# Reshaping a minibinder against DegU

The target was the transcriptional regulatory protein DegU from Rhodobacterales: MTNVDTKPSNVEANALQGSLNILIADDHRLLGEAVANLLRAGAGFYVKTAETYDETVKAINSDTVFDIVLLDLKMPGMVGLDSVKAIVERSSPARVVLFTGQIDRHFLNSALDIGVRGLIPKTMPLQSLTSVIQLINSGQVFVPMQELNAAGESSAGTDAKLSEKELFVLRLAADGMTNKEIARDMGATEVTVKMHMRSICKKLGARNRAHAAIISRELALF

The starting design was a 65-residue minibinder: QLSREEKIEMIKSAIKIFKEEFKEFKKKIKEAIKSGDFEEIKYQKERFGEEIIYFFRFLKALKEM

Computed backbone of the complex, before any changes:
């Protein structure tokens, strides 16, 4: 254990599943520490923070092998896609995930093309971060549905956004309504509601209705 | 599940960070006003406003854990 004081190695974390080394690169000290504490408490992740591009690179070059890098775009030393690309390349095979408030769709598409594995909006409830990180670690590319409109076919979810009818069905399902109750509310059949749920699950990349409800909350779809 | 004591220590740490960020904010605002750097004034106000939001979101998350 001398070569891993309080940190599991990347190989050890992969073998144990759910035990991860995470770097949070964000210049908001309070947000960074808050997220670190929630991740440590929620899943026992090993978490380091960095507040600048240079600190991020230094952490990546350290003895810690990170599994996930949460990367803010607006911290000192960041200069657009070139900085993101450098971090993706330097931190390989870590999964780099954008952690940001607002993002241009062309920028997002370009970031995905260079190997970014997802986007976590800073508006997302902080208590949801552990679940989203575990999804990303499982190999999913995580992008909120609103951000997916121009992202292409290989993104998390689908190549099409939810229709207004599909959002309505999903909202009712997330509130705990049965298909029968939803059908009554819509003036539709249970078969129609099931077809909507199947389409919703396909579009969100959800395994089932319960997973779709979880994704809807994590992505703040309504 | 976090113990009550663990939550209290996290809150104390967050308050310490918030106080340090507020002191830095005041310093940077005074410097920006003195230099007439209105873009820096806008930036610092927005940045500190975000720290306030993050503080309360953290408290909410701790309540739910």
């Amino acid at each position: 254990m001398t070569n891993v004081d309080t940190k599991p190695s990347n190989v050890e974390a992969n073998a144990l599943q759910g035990s991860l080394n995470i770097l949070i690169a964000d210049d908001h000290r309070l947000l960074g520490e808050a997220v670190a504490n929630l991740l440590r408490a929620g899943a026992g992740f090993y978490v380091k923070t960095a507040e600048t591009y240079d600190e991020t690179v230094k952490a990546i070059n350290s003895d810690t092998v990170f599994d996930i890098v949460l990367l803010d775009l607006k911290m000192p030393g960041m200069v657009g896609l070139d900085s993101v690309k450098a971090i993706v390349e330097r931190s390989s095979p870590a999964r780099v995930v954008l952690f940001t408030g607002q993002i241009d769709r062309h920028f997002l598409n370009s970031a995905l093309d260079i190997g970014v594995r997802g986007l976590i909006p800073k508006t997302m409830p902080l208590q949801s971060l552990t679940s989203v990180i575990q999804l990303i670690n499982s190999g999913q590319v995580f992008v909120p549905m609103q951000e997916l409109n121009a992202a292409g076919e290989s993104s998390a979810g689908t190549d099409a956004k939810l229709s207004e009818k599909e959002l309505f069905v999903l909202r009712l399902a997330a509130d705990g309504m049965t298909n029968k109750e939803i059908a009554r509310d819509m003036g539709a059949t249970e078969v129609t509601v099931k077809m909507h749920m199947r389409s919703i699950c396909k579009k969100l990349g959800a395994r089932n209705r319960a997973h779709a409800a979880i994704i809807s909350r994590e992505l703040a779809l309504f | 599940q976090l113990s009550r004591e663990e939550k209290i220590e996290m809150i104390k740490s967050a308050i310490k960070i918030f106080k340090e960020e507020f002191k830095e904010f005041k310093k940077k605002i005074k410097e920006a006003i003195k230099s007439g750097d209105f873009e820096e004034i806008k930036y610092q106000k927005e940045r500190f406003g975000e720290e306030i939001i993050y503080f309360f979101r953290f408290l909410k998350a701790l309540k739910e854990m």

The site on DegU centered on a helix carrying the hydrophobic residues L30, L31, A34 and L38. At one end lay the polar D27, H28 and R29, and alongside ran the stretch from K122 to Q127. The binder covered this surface with two helices.

All structures and binding outcomes here were computed, and none was measured. Each new design was built on, and compared with, the best one so far, called the working design.

## I17M and E64K

With I17M and E64K, predicted binding dropped. On the binder's first helix, M17 lay against target R29, L30 and E33, just as isoleucine had. On the second helix, K64 still touched target Q127 but lacked the glutamate's hydrogen bond. That loss may have mattered, though neither replacement was tested alone. The starting design stayed.

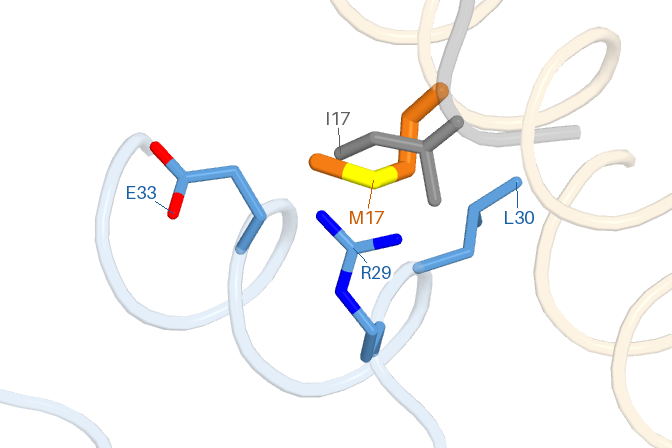
I17M beside target R29, L30 and E33, with the old side chain in gray, the new one in orange and target residues in blue. Each close-up shows one of several predicted models, with close polar atoms joined by dashes; the text follows the consensus of the predictions, so the two can differ.

## Y54F

Y54F improved predicted binding. On the second helix, tyrosine had rested against target H28 and L31, whereas phenylalanine reached L30, L31, A34 and L126. Binder F58 and A61 also gained contact with target L126. Removing the hydroxyl probably let the ring settle into hydrophobic surroundings that suited a polar group poorly. This became the working design.

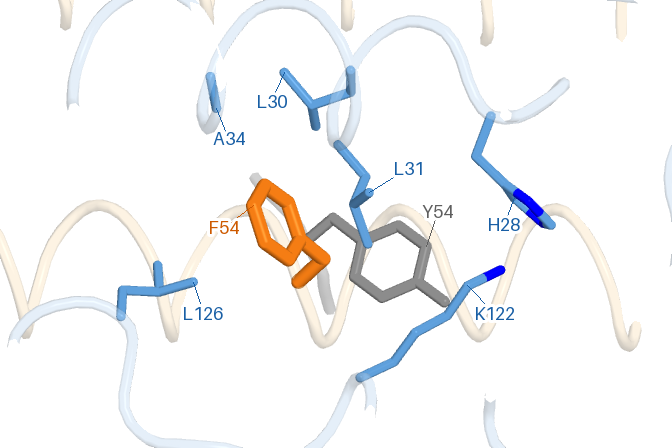
Y54F among target H28, L30, L31, A34, K122 and L126.

## F18Y and A61H

Taken together, F18Y and A61H appeared neutral for predicted binding. On the first helix, Y18 leaned on target L30, which phenylalanine had only grazed. On the second, H61 extended alanine's contact with target L126 to L38 and Q127. However, binder E64 lost its hydrogen bond to Q127, so gains and losses may have canceled. Neither replacement was kept.

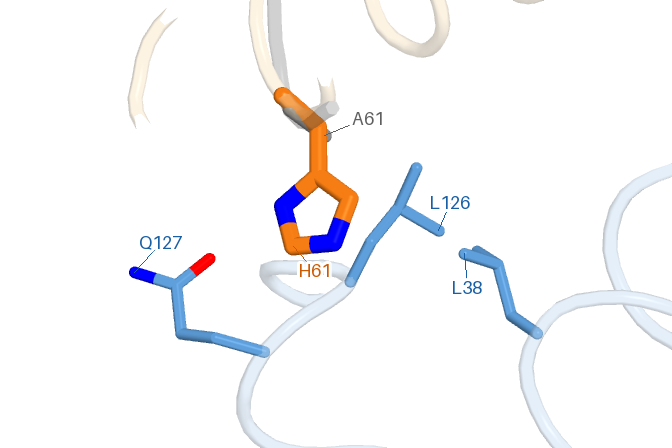
A61H beside target L38, L126 and Q127.

## R47N and E51Y

The R47N and E51Y variant was expected to bind far more weakly than the working design. On the second helix, R47 had formed a salt bridge with target D27 and a hydrogen bond to its backbone, and both original residues had touched target H28. The variant could not be placed reliably on DegU, so its new contacts were unknown. It was set aside.

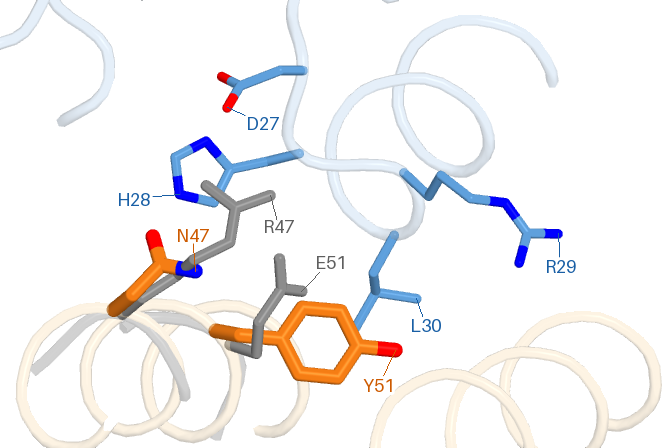
E51Y and R47N laid onto the earlier design's pose, near target D27, H28, R29 and L30.

## L62F

The computed verdict on L62F was much worse binding. Near the end of the second helix, leucine had scarcely reached target L38, while phenylalanine pressed against it. Binder R57 lost contact with target L126, but the contacts did not explain so large a drop. Leucine stayed.

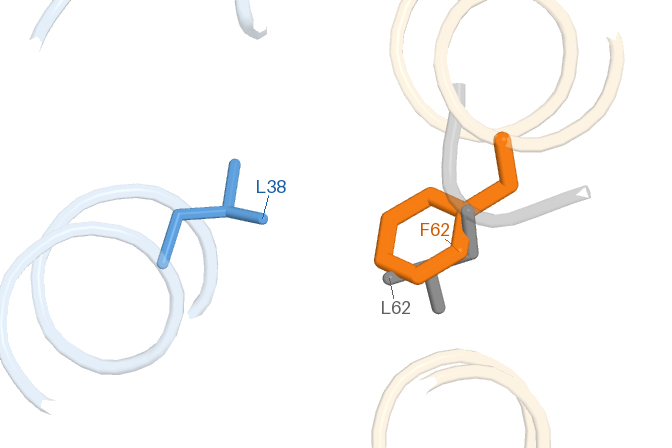
L62F next to target L38.

## E6I

The E6I variant kept its predicted affinity. Early in the first helix, both side chains only brushed target A41, presumably too lightly for their different chemistry to matter. The working design was unchanged.

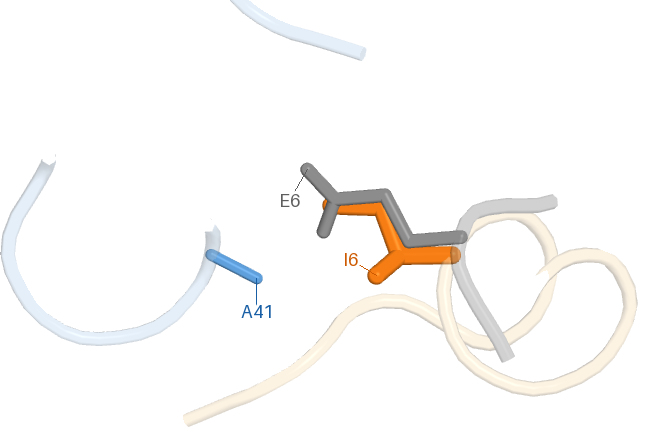
E6I near target A41.

## E21L and F54I

Modelled binding fell with E21L and F54I. On the first helix, L21 could not keep the glutamate's salt bridge to target R29, although binder E24 formed one instead. I54 held on to target L30 and L31 and added H28, but lost A34 and L126, suggesting that the branched side chain could not span the patch as the ring had. Either replacement could have been responsible, and both were dropped.

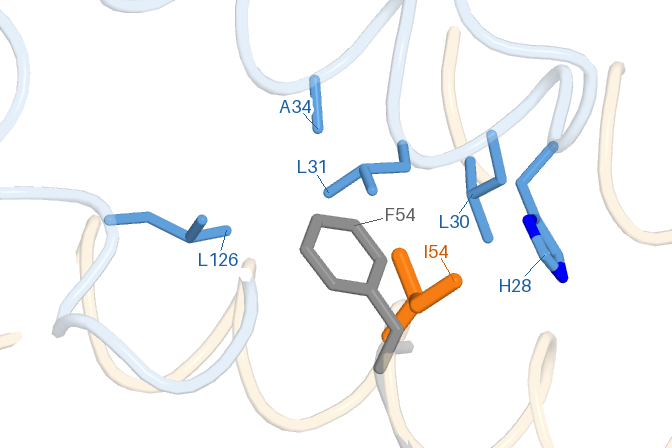
F54I among target H28, L30, L31, A34 and L126.

## E50V and E64D

E50V with E64D had no clear effect on predicted binding. On the second helix, V50 traded a hydrogen bond to target H28 for simple packing, while the shorter D64 hardly reached target Q127. The original hydrogen bonds may have been dispensable, or offset by new ones such as that from binder Y43 to target D27. The pair was not carried forward.

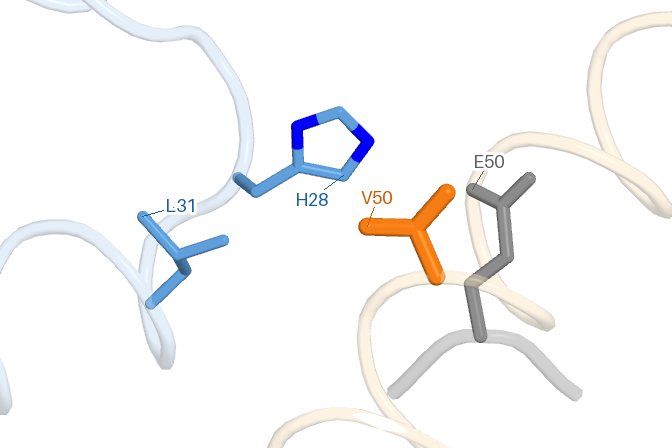
E50V beside target H28 and L31.

## A14S

On its own, A14S appeared neutral in the binding prediction. Alanine and serine both sat on the first helix at the limit of contact with target L30, and the added hydroxyl found no partner on DegU. Alanine was retained.

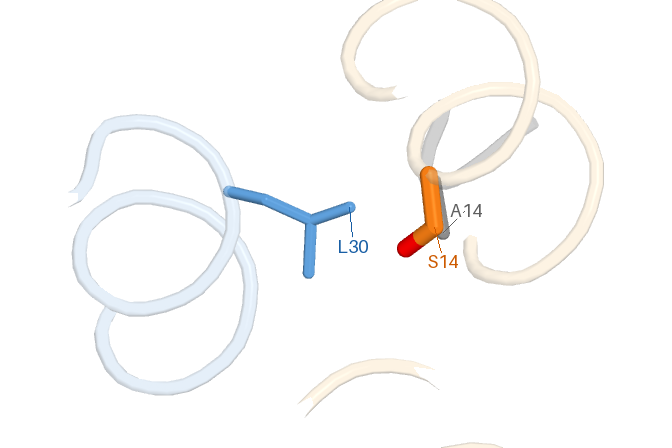
A14S near target L30.

## S13E

The S13E variant was predicted to bind on par with the working design. Serine, on the first helix, had only skimmed target N37. The longer glutamate hydrogen-bonded to it but also brought a negative charge close to target E33, and that repulsion may have offset the bond. Serine stayed.

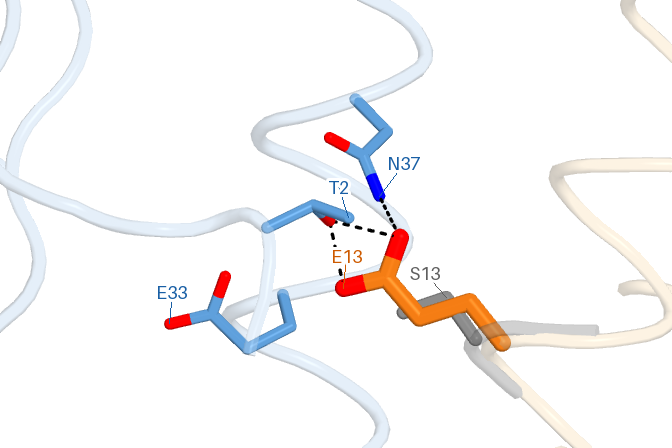
S13E with target T2, E33 and N37.

## A14I and F58V

For A14I with F58V, the verdict was weaker predicted binding. The larger I14 made contact with target L30 and A34. On the second helix, V58 kept target A34 and L126 and gained L30 but gave up L38, while binder F54 lost target L30 and A34. Added bulk on one helix apparently did not make up for a ring removed from the other, though the two effects could not be separated. Neither was kept.

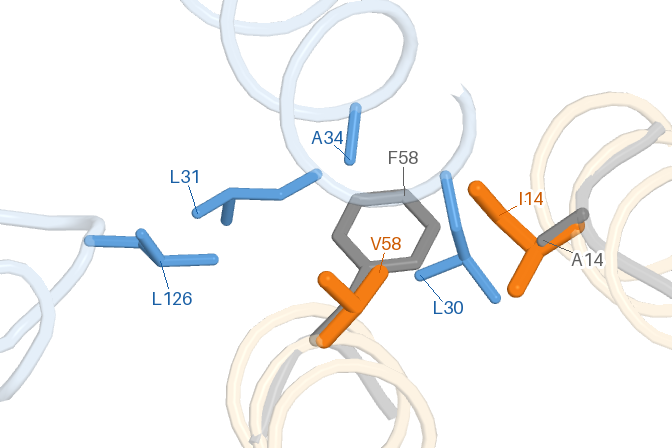
F58V and A14I near target L30, L31, A34 and L126, with the old binder laid onto the new pose.

## R47H and A61D

The variant carrying R47H and A61D held its computed affinity. H47 exchanged arginine's salt bridge with target D27 for a hydrogen bond and close packing, kept the bond to D27's backbone, and bonded to target H28 through its own backbone. D61 hydrogen-bonded to the backbone of target L126 and touched Q127, but placing a charge against a leucine may have carried a cost. The working design stayed as it was.

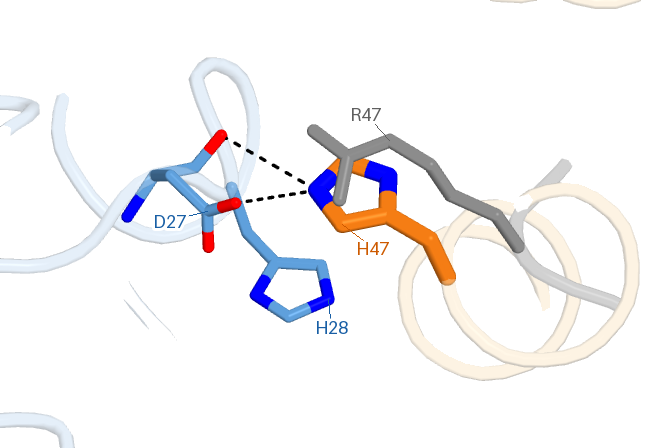
R47H beside target D27 and H28.

## M65T

Predicted binding declined with M65T. At the binder's C-terminus, methionine had stretched across target L38, L126 and Q127, while threonine made only glancing contact with Q127. The shorter, more polar side chain probably left this hydrophobic edge uncovered. Methionine was retained.

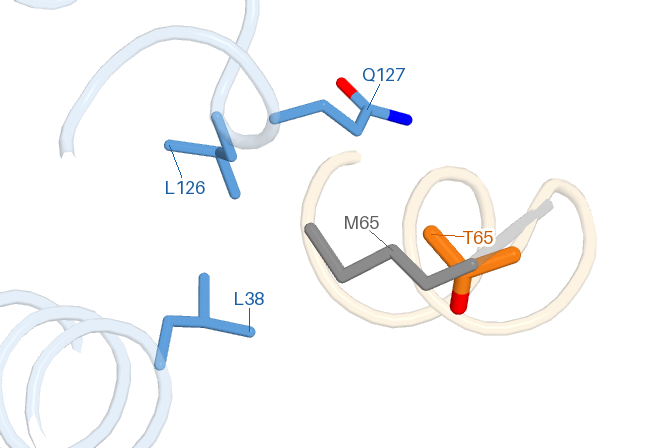
M65T near target L38, L126 and Q127.

## K16E

K16E left modelled binding about the same. Neither residue at this first-helix position made lasting contact with DegU, which likely explains why reversing the charge mattered so little. It was not adopted.

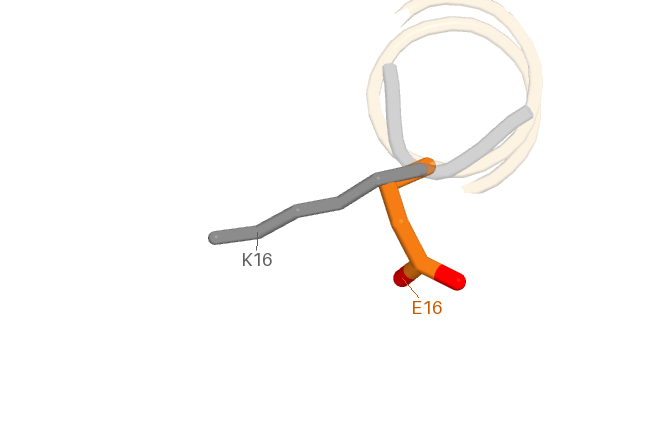
K16E, with no target residue close enough to be drawn.

## E51R and M65E

As a pair, E51R and M65E appeared to disfavor predicted binding. R51 still touched target H28 and gained a hydrogen bond to the backbone of D27, but binder R47 lost its own bond to that backbone, and binder E50 lost its bond to H28. Meanwhile, E65 kept none of methionine's contacts. Either end of the interface could have accounted for the drop, and the pair was discarded.

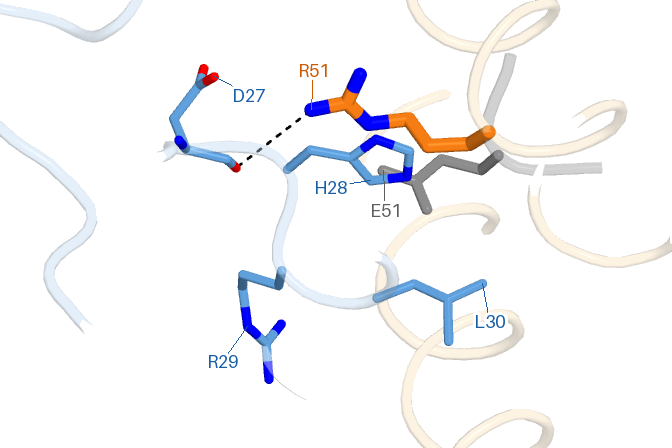
E51R beside target D27, H28, R29 and L30.

## F54M

Far weaker binding than the working design's was expected for the F54M variant. Methionine kept target L31 and reached K122, but let go of L30, A34 and L126. Being hydrophobic was seemingly not enough here, as a flexible chain covered the patch less well than a broad, rigid ring. Phenylalanine stayed.

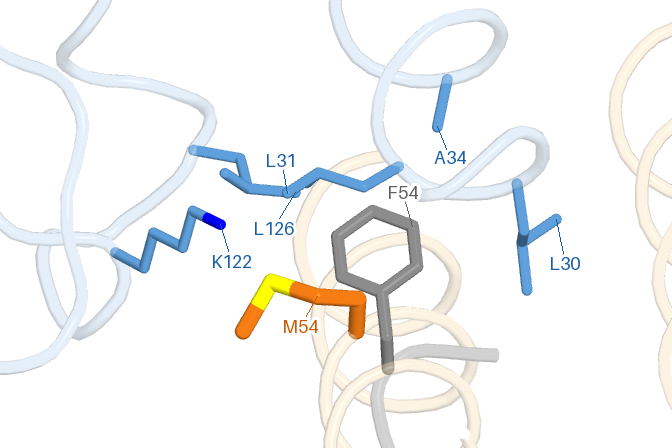
F54M among target L30, L31, A34, K122 and L126.

## E24K and R47H

The computed verdict on E24K with R47H was improved binding. H47 again replaced the salt bridge to target D27 with close packing and hydrogen bonding around D27 and H28. On the first helix, E24 had made no lasting contact, and K24 sat near target R29, a pairing of like charges that offered no obvious benefit. Binder E51 also gained a hydrogen bond to the backbone of R29.

Histidine's fit was a plausible contributor, but R47H had been neutral alongside A61D and was never tested alone. Both replacements entered the working design.

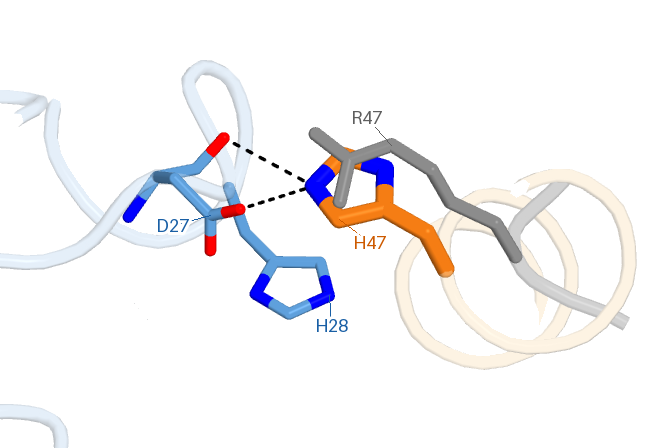
R47H with target D27 and H28.

## E51Y

The E51Y variant suffered a large loss of predicted affinity. In the working design, E51 had hydrogen-bonded to the backbone of target R29, L30 and L31. Tyrosine still lay against H28 and L30 but bonded only to R29, and binder H47 lost its hydrogen bonds to target D27. A carboxylate suits the exposed backbone NH groups at the start of a helix, and a bulky, neutral ring probably could not fill that role. Glutamate stayed.

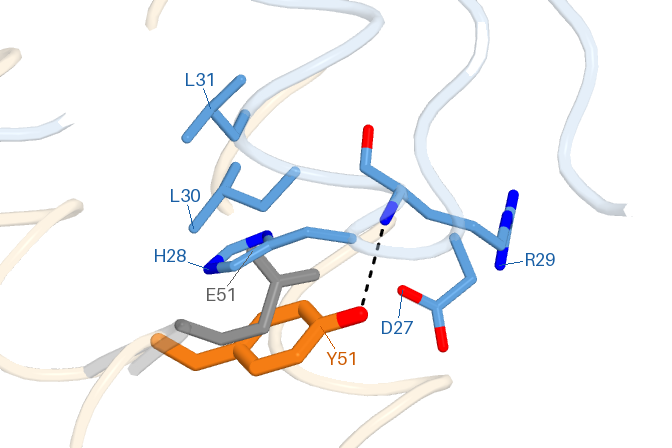
E51Y beside target D27, H28, R29, L30 and L31.

## The final design: E24K, R47H and Y54F

The best design overall carried E24K, R47H and Y54F: QLSREEKIEMIKSAIKIFKEEFKKFKKKIKEAIKSGDFEEIKYQKEHFGEEIIFFFRFLKALKEM

It was predicted to bind better than the starting design, and its interface was modelled with confidence.

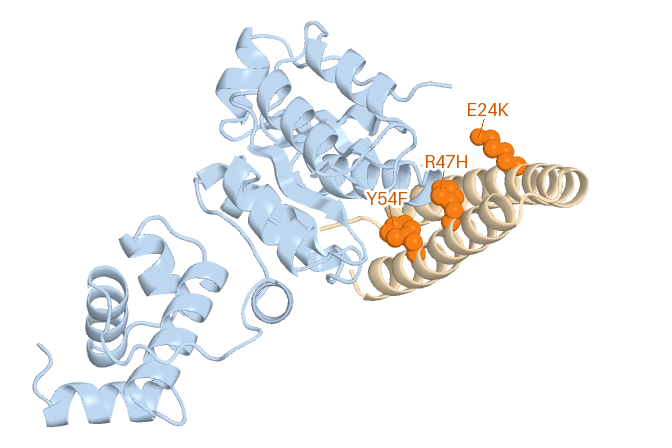
The final complex, with the target in pale blue, the binder in pale orange and the side chains that differ from the start as orange spheres.

## What DegU wants from a binder

Over the target's hydrophobic patch, the predictions favored phenylalanine at binder position 54, where it reached target L30, L31, A34, V35 and L126. Tyrosine did worse, methionine did far worse, and isoleucine was part of a weaker pair. Binder F58 and M65 extended the cover to target L38, and a long hydrophobic side chain seemed preferable at 65.

At the polar end, the predictions favored glutamate at binder position 51, facing the backbone of target R29 to L31. Binder H47, favored in combination with K24, engaged target D27 and H28, while binder E20 and E21 formed salt bridges with target R29.

The predictions argued against tyrosine at binder position 51, phenylalanine at 62 and a short polar residue at 65. The single replacements tried at the peripheral binder positions 6, 13, 14 and 16 made little difference.